A phenylalanine on a strand of the target, the endoribonuclease YbeY from Planctomycetota, lay in the middle of this site, with the first helix of a 65-residue minibinder resting on it. All structures and binding effects here came from computation, not from measurement.

Target: MKTNKNSPNPNRKISSDIKINLDVRCDVIDFSRRKFADIIKKTTIKFGIKNAVINFAVVDDAEIISINHQFLKKKKITDVISFDLSDSNSDKKVFDIAVNAQLAQKQAEIKKHSGQAEIALYCLHGLLHQLGFDDLTAADAAKMHKTEDKILEEFGYGKVFSGR

Starting binder: SRRRSRNRVELLIIFALFLEQVAKEPGEAGERKLEAAKKVIREALENDTDDIEGVRREIEEILDQ

Backbone model:
């Protein structure tokens, strides 16, 4: 039995404060903003973040190359770049993630799935990096991609990474 | 092509350049610069600032400390 009077009432619903902003600068893929926000919000909460602002920029090849050119060598097949802008003295997370819709459209055509599915994969990949996943080893990459496919499957996109 | 829609990409470019330089400064000095720069970029993004050159100067001043 808890004796701490400051503990939350166990019957009260605990809310989260996840704000998702989406800046579509390249509109070659038509996708549901609400479904996208739902995937990102539920994933963020699943991994223990209750207070966040997560900004996405949907860009073309030229814009993501401009961001990537300065520091990150372009190697990965996923064309996503993510930044952690969080204040280390706050429990509020602030992430800014740029995804390449032009590449997503091309890859979706090659892989024979929707552009919405491919762009969702890129966004989720960028988010998972900020949630502590990486793909530096084969084992870590496999875990990350399995997590991506599981989440995407739960939201009706199927196993986007593995389902070639 | 609206200036407001381009500002996010430009601000991220400025921050990416900063990250490359601050990576050469491990330790508390680098961390302090990183926190200061994050604040500048975070606020510029939140306020939809048009003064990109002002942000660049602030980031450069932080880096030069």
């Amino acid at each position: 039995m808890k004796t701490n009077k400051n503990s939350p009432n166990p019957n009260r619903k605990i809310s989260s404060d996840i704000k998702i902003n989406l800046d579509v600068r390249c509109d070659v893929i038509d996708f549901s903003r609400r479904k996208f926000a739902d995937i990102i919000k539920k994933t963020t909460i699943k991994f223990g973040i209750k207070n966040a602002v997560i900004n996405f920029a949907v860009v073309d090849d030229a814009e993501i190359i401009s961001i990537n050119h300065q520091f990150l060598k372009k190697k990965k097949i996923t064309d996503v770049i993510s930044f952690d802008l969080s204040d280390s003295n706050s429990d509020k997370k602030v992430f800014d993630i740029a995804v390449n819709a032009q590449l997503a459209q091309k890859q979706a055509e090659i892989k024979k799935h929707s552009g919405q599915a491919e762009i969702a994969l890129y966004c989720l990949h960028g988010l998972l990096h900020q949630l502590g996943f990486d793909d530096l080893t084969a084992a870590d990459a496999a875990k990350m991609h399995k997590t991506e496919d599981k989440i995407l499957e739960e939201f009706g996109y199927g196993k986007v990474f593995s389902g070639r | 092509s609206r200036r407001r829609s381009r500002n996010r990409v430009e601000l991220l470019i400025i921050f990416a350049l900063f990250l490359e330089q601050v990576a050469k400064e491990p330790g508390e000095a680098g961390e302090r610069k990183l926190e200061a720069a994050k604040k500048v970029i975070r606020e510029a993004l939140e306020n939809d600032t048009d003064d990109i050159e002002g942000v660049r100067r602030e980031i450069e001043e932080i880096l030069d400390q």

That residue was target Phe83, surrounded by binder Leu12, Phe15, Ala16 and Leu19. The binder's second helix followed the target loop from Leu85 to Ser88, and its N-terminal loop lay by target Arg25. Each candidate was made from, and compared with, the current lead.

Carrying Glu20 to Ser in the first helix, the binder was predicted to be stronger than the starting design. Either side chain only grazed target Gln70 and Phe71, but binder Ala16 now packed against Gln70. The smaller residue may have let the helix settle closer, and the swap was kept.

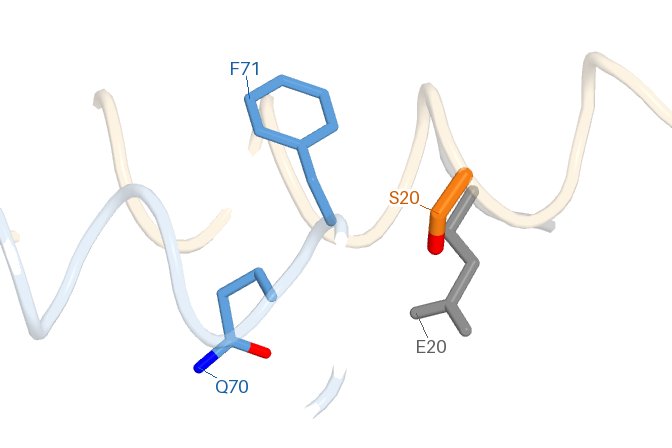
Binder Glu20 (gray, old) to Ser (orange, new), with target Gln70 and Phe71 in blue. Only one of the repeated predictions is pictured each time, with dashes for its possible hydrogen bonds; a bond that most other predictions lack is treated as absent in the text.

When the binder took on Ile13 to Glu and Leu17 to Tyr, the result was an improvement in modelled binding. Glu13 preserved the isoleucine's packing on target Ser66, Ile67 and Gln70 and added a hydrogen bond to Ser66. Tyr17 only brushed Gln70 and Lys73, where leucine had packed on Gln70. Glutamate plausibly suited this partly polar target helix, though neither swap was tested alone. Both were carried forward.

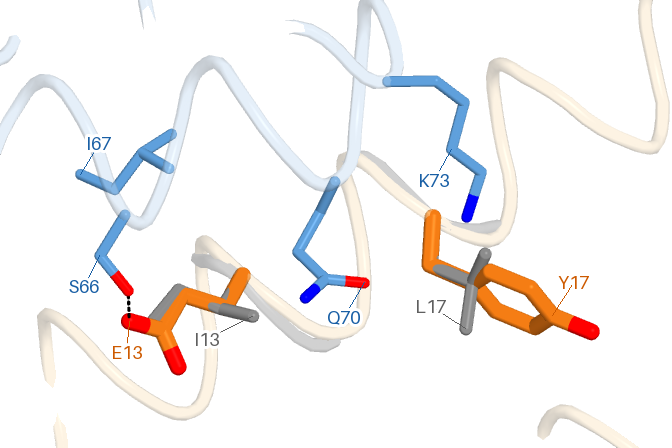
Ile13 to Glu and Leu17 to Tyr, with target Ser66, Ile67, Gln70 and Lys73.

For Ser1 to Gln, computed binding moved in neither direction. Neither residue held a lasting target contact from the tip of the binder's loop, and the current lead stood.

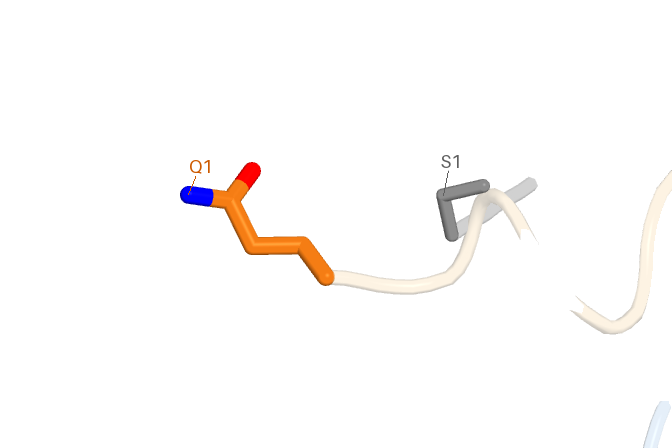
Ser1 to Gln, with no target residue near enough to draw.

The Arg6 to Phe candidate was predicted to preserve affinity. Both loop residues merely skimmed target Arg25, so removing a positive charge near it brought no evident benefit. Arg6 stayed.

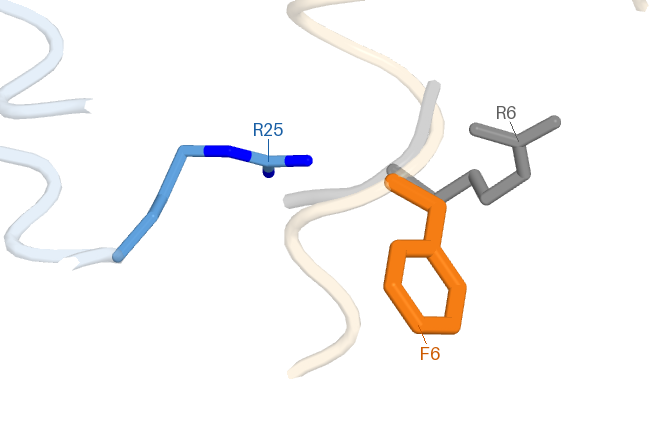
Arg6 to Phe, beside target Arg25.

Val9 to Trp with Tyr17 to Gly sent predicted binding far below the current lead's. Val9, in the first helix, had packed on target Arg25, Glu63 and Ile67, and tryptophan also reached Val59 and Ala98. Gly17 retained only a light touch on Gln70. The big ring may have crowded the site, or glycine may have destabilized the helix, but the effects could not be separated. Both swaps were dropped.

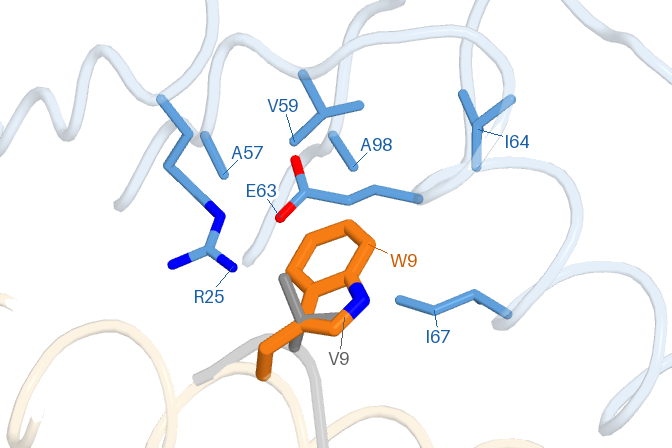
Val9 to Trp, among target residues including Arg25, Val59, Glu63, Ile67 and Ala98.

The Ser5 to Ile candidate's modelled grip was tighter than before. Serine had hydrogen-bonded to target Asp23, packed on Arg25 and made a backbone hydrogen bond to it. Isoleucine made backbone hydrogen bonds to both. Binder Arg4 and Arg8 gained salt bridges to Asp23, although Arg4 approached the like-charged Arg25 and Arg8 left target Asn55. The branched side chain perhaps favored an extended loop suited to the target's strand. This became the current lead.

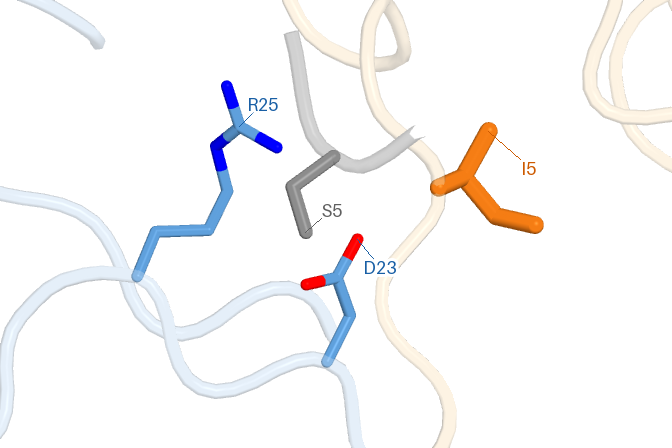
Ser5 to Ile, with target Asp23 and Arg25.

Carrying Lys38 to Leu in the second helix, the binder was expected to be far weaker. Lysine had packed on target Leu85 and hydrogen-bonded to the Ser86 backbone, a bond leucine's side chain cannot make. That loss was only a likely cause, since the candidate could not be placed reliably on the target. Lys38 stayed.

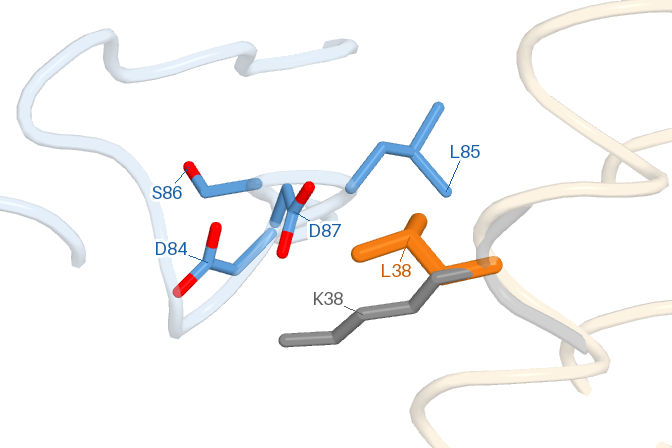
Lys38 to Leu, overlaid on the earlier design's pose, with target Asp84 through Asp87.

When the binder took on Leu12 to Phe, the result was a large loss of predicted binding. The ring kept leucine's contacts with target Ile67, Phe83 and Asp96 and extended to Ile97 and Ala98. The second helix gained contacts, but binder Ile5 and Arg8 lost their bonds to target Asp23. Extra bulk in the center seemed to shift the binder, and the swap was discarded.

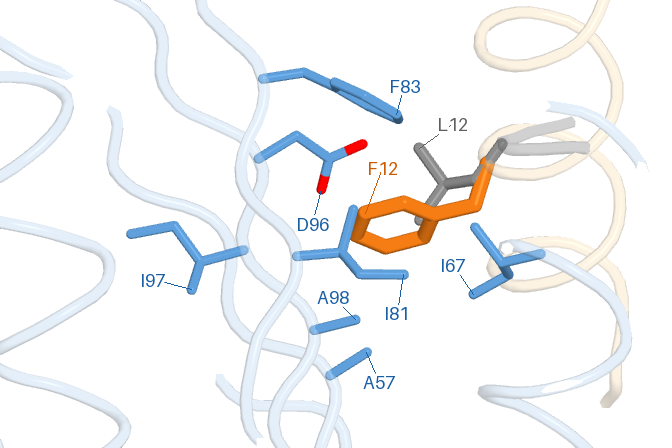
Leu12 to Phe, among target residues including Ile67, Phe83, Asp96, Ile97 and Ala98.

For Ala16 to Phe, the direction of computed binding was steeply downward. Alanine's methyl group had nestled against target Gln70, Phe71 and Phe83, probably leaving no room for a ring. No dependable bound arrangement emerged, and alanine was retained.

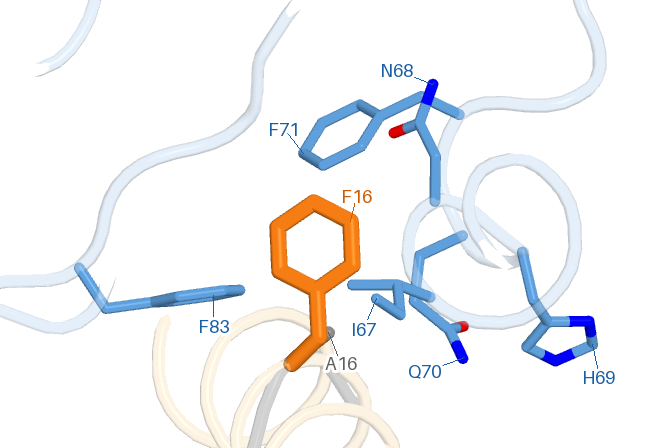
Ala16 to Phe, with target residues including Gln70, Phe71 and Phe83.

The candidate pairing Tyr17 to His with Lys38 to Val was predicted to lower affinity sharply. Its position on the target was uncertain, so new contacts could not be read. Tyr17 had been peripheral, whereas valine removed the amine that bonded to target Ser86. The earlier leucine result pointed toward position 38 without clearing histidine, and neither swap was kept.

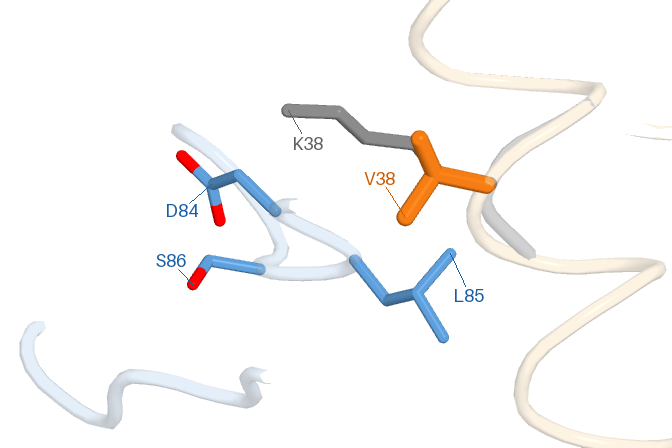
Lys38 to Val, overlaid on the earlier design's pose, with target Asp84, Leu85 and Ser86.

Arg6 to Leu brought modelled binding down against the current lead and was dropped. Leucine, like arginine and phenylalanine, only grazed target Arg25, so the contacts did not explain the loss.

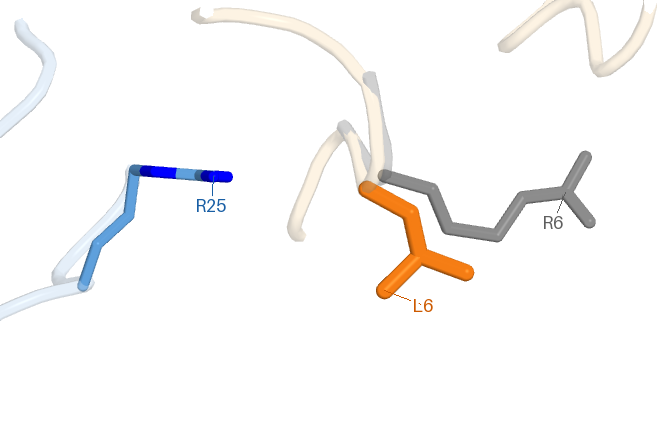
Arg6 to Leu, beside target Arg25.

The Phe15 to Val candidate's predicted grip was looser than before. Valine still packed on target Phe83 and Leu85, but presumably covered that hydrophobic patch less fully. Binder Lys38 and Arg42 gained contacts, while Ile5 and Arg8 lost bonds to target Asp23 and binder Glu35 lost its packing on target Ser88. Phe15 stayed.

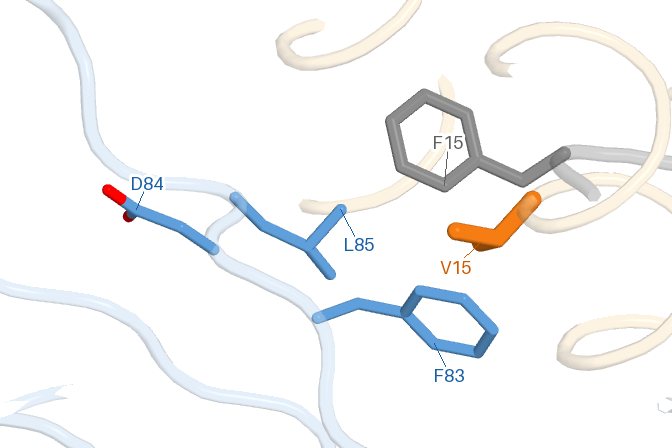
Phe15 to Val, with target Phe83, Asp84 and Leu85.

Carrying Ile41 to Met in the second helix, the binder was expected to hold about as well as the current lead. Packing on target Leu85 thinned to a light touch, but binder Arg42 settled on Leu85 and Asp87, and Lys38 moved its hydrogen bond from the target's Ser86 backbone to that of Asp84. These changes may have cancelled out, and Ile41 remained.

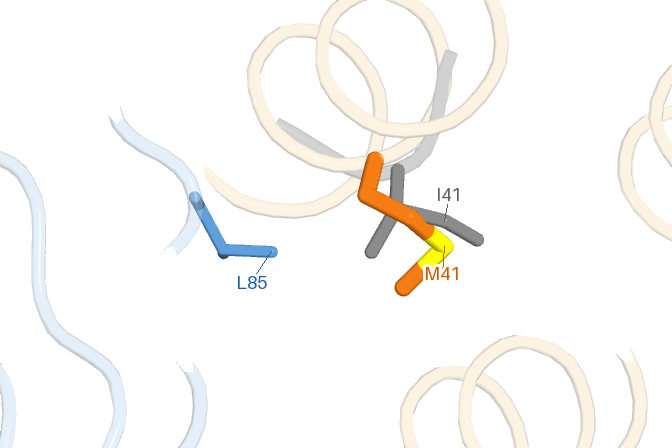
Ile41 to Met, beside target Leu85.

When the binder took on Leu19 to Phe, the result was a large loss of computed binding. Leucine had spanned target Phe71 and Phe83, whereas the ring packed only on Phe71. Despite some new contacts elsewhere, binder Arg4 and Ile5 also lost bonds to target Asp23. Leucine apparently fitted the aromatic pair better, and it was retained.

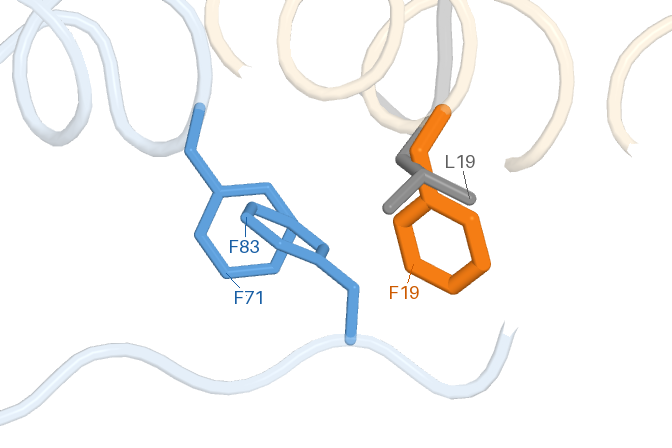
Leu19 to Phe, with target Phe71 and Phe83.

For Arg4 to Ile, predicted binding stayed level. The loop gave up a salt bridge to target Asp23, which isoleucine only brushed, but also shed a like-charge encounter with Arg25. The two possibly balanced, and the current lead was unchanged.

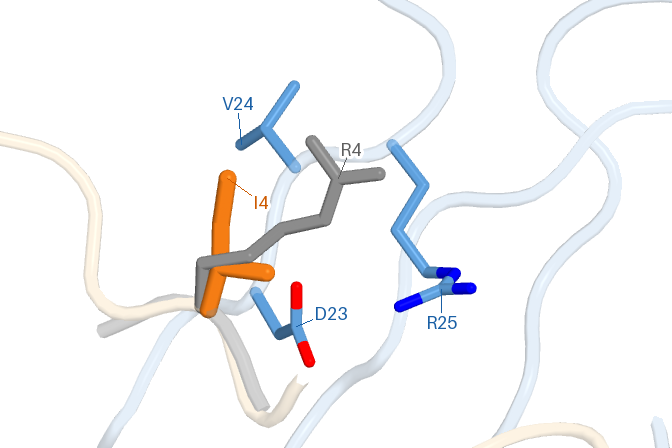
Arg4 to Ile, with target Asp23, Val24 and Arg25.

The Arg8 to Leu candidate was modelled as affinity-lowering. From the first helix, arginine had packed on target Asp23 and Ala57 and formed salt bridges with Asp23 and Asp96. Leucine added packing on Asn55 and Phe56 and a backbone hydrogen bond to Asp23, but could pair with neither charge. Binder Arg4 and Ile5 lost their bonds to Asp23, and binder Glu10 moved close to that acid. Added packing apparently could not replace charge pairing, so Arg8 stayed.

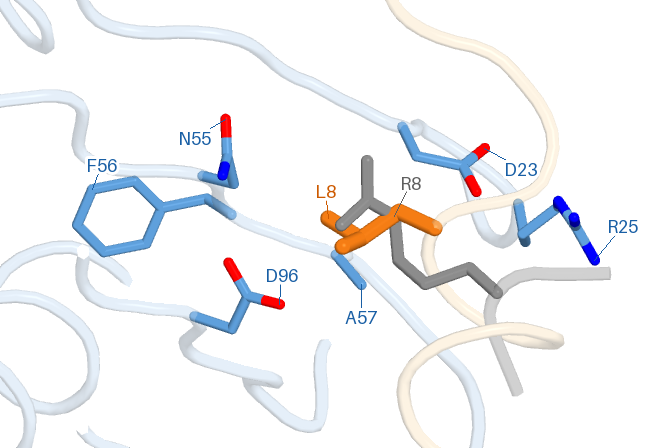
Arg8 to Leu, with target Asp23, Arg25, Asn55, Phe56, Ala57 and Asp96.

The best design combined Ser5 to Ile, Ile13 to Glu, Leu17 to Tyr and Glu20 to Ser. It was predicted to bind far better than the start, with a confidently modelled interface.

Final binder: SRRRIRNRVELLEIFAYFLSQVAKEPGEAGERKLEAAKKVIREALENDTDDIEGVRREIEEILDQ

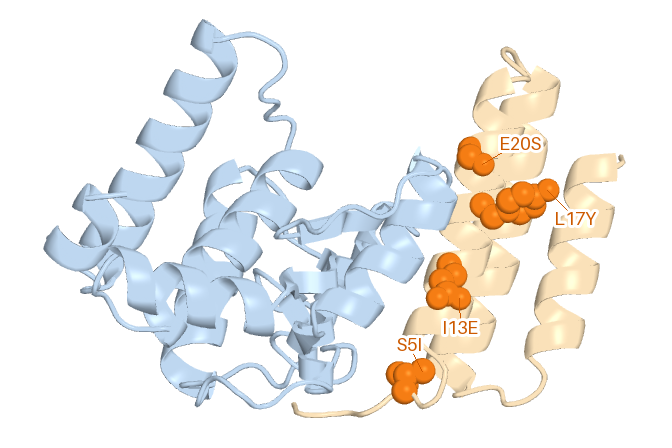
The final complex, with the target pale blue, the binder pale orange and side chains changed from the start as orange spheres.

The predictions favored a closely sized hydrophobic face over target Phe83 and its neighbors Ile67, Phe71 and Leu85: leucines at binder positions 12 and 19, phenylalanine at 15 and alanine at 16. Around it they favored Arg8 for target Asp23 and Asp96, Lys38 for the target backbone near Leu85, and a small serine at 20. Glu13, bonding to target Ser66, was supported only together with Tyr17. Ile5 suited the N-terminal loop, which in the final model also paired its backbone with target Ile20 and Leu22.

Binder positions 1, 4 and 41 each tolerated the swap tried, while position 6 accepted phenylalanine but not leucine. The predictions argued against phenylalanine at 12, 16 or 19, valine at 15, leucine in place of Arg8 or Lys38, and Trp9 combined with Gly17. Side chains that touched more of the target often fared worse, so fit and polar pairing looked like better guides than added bulk.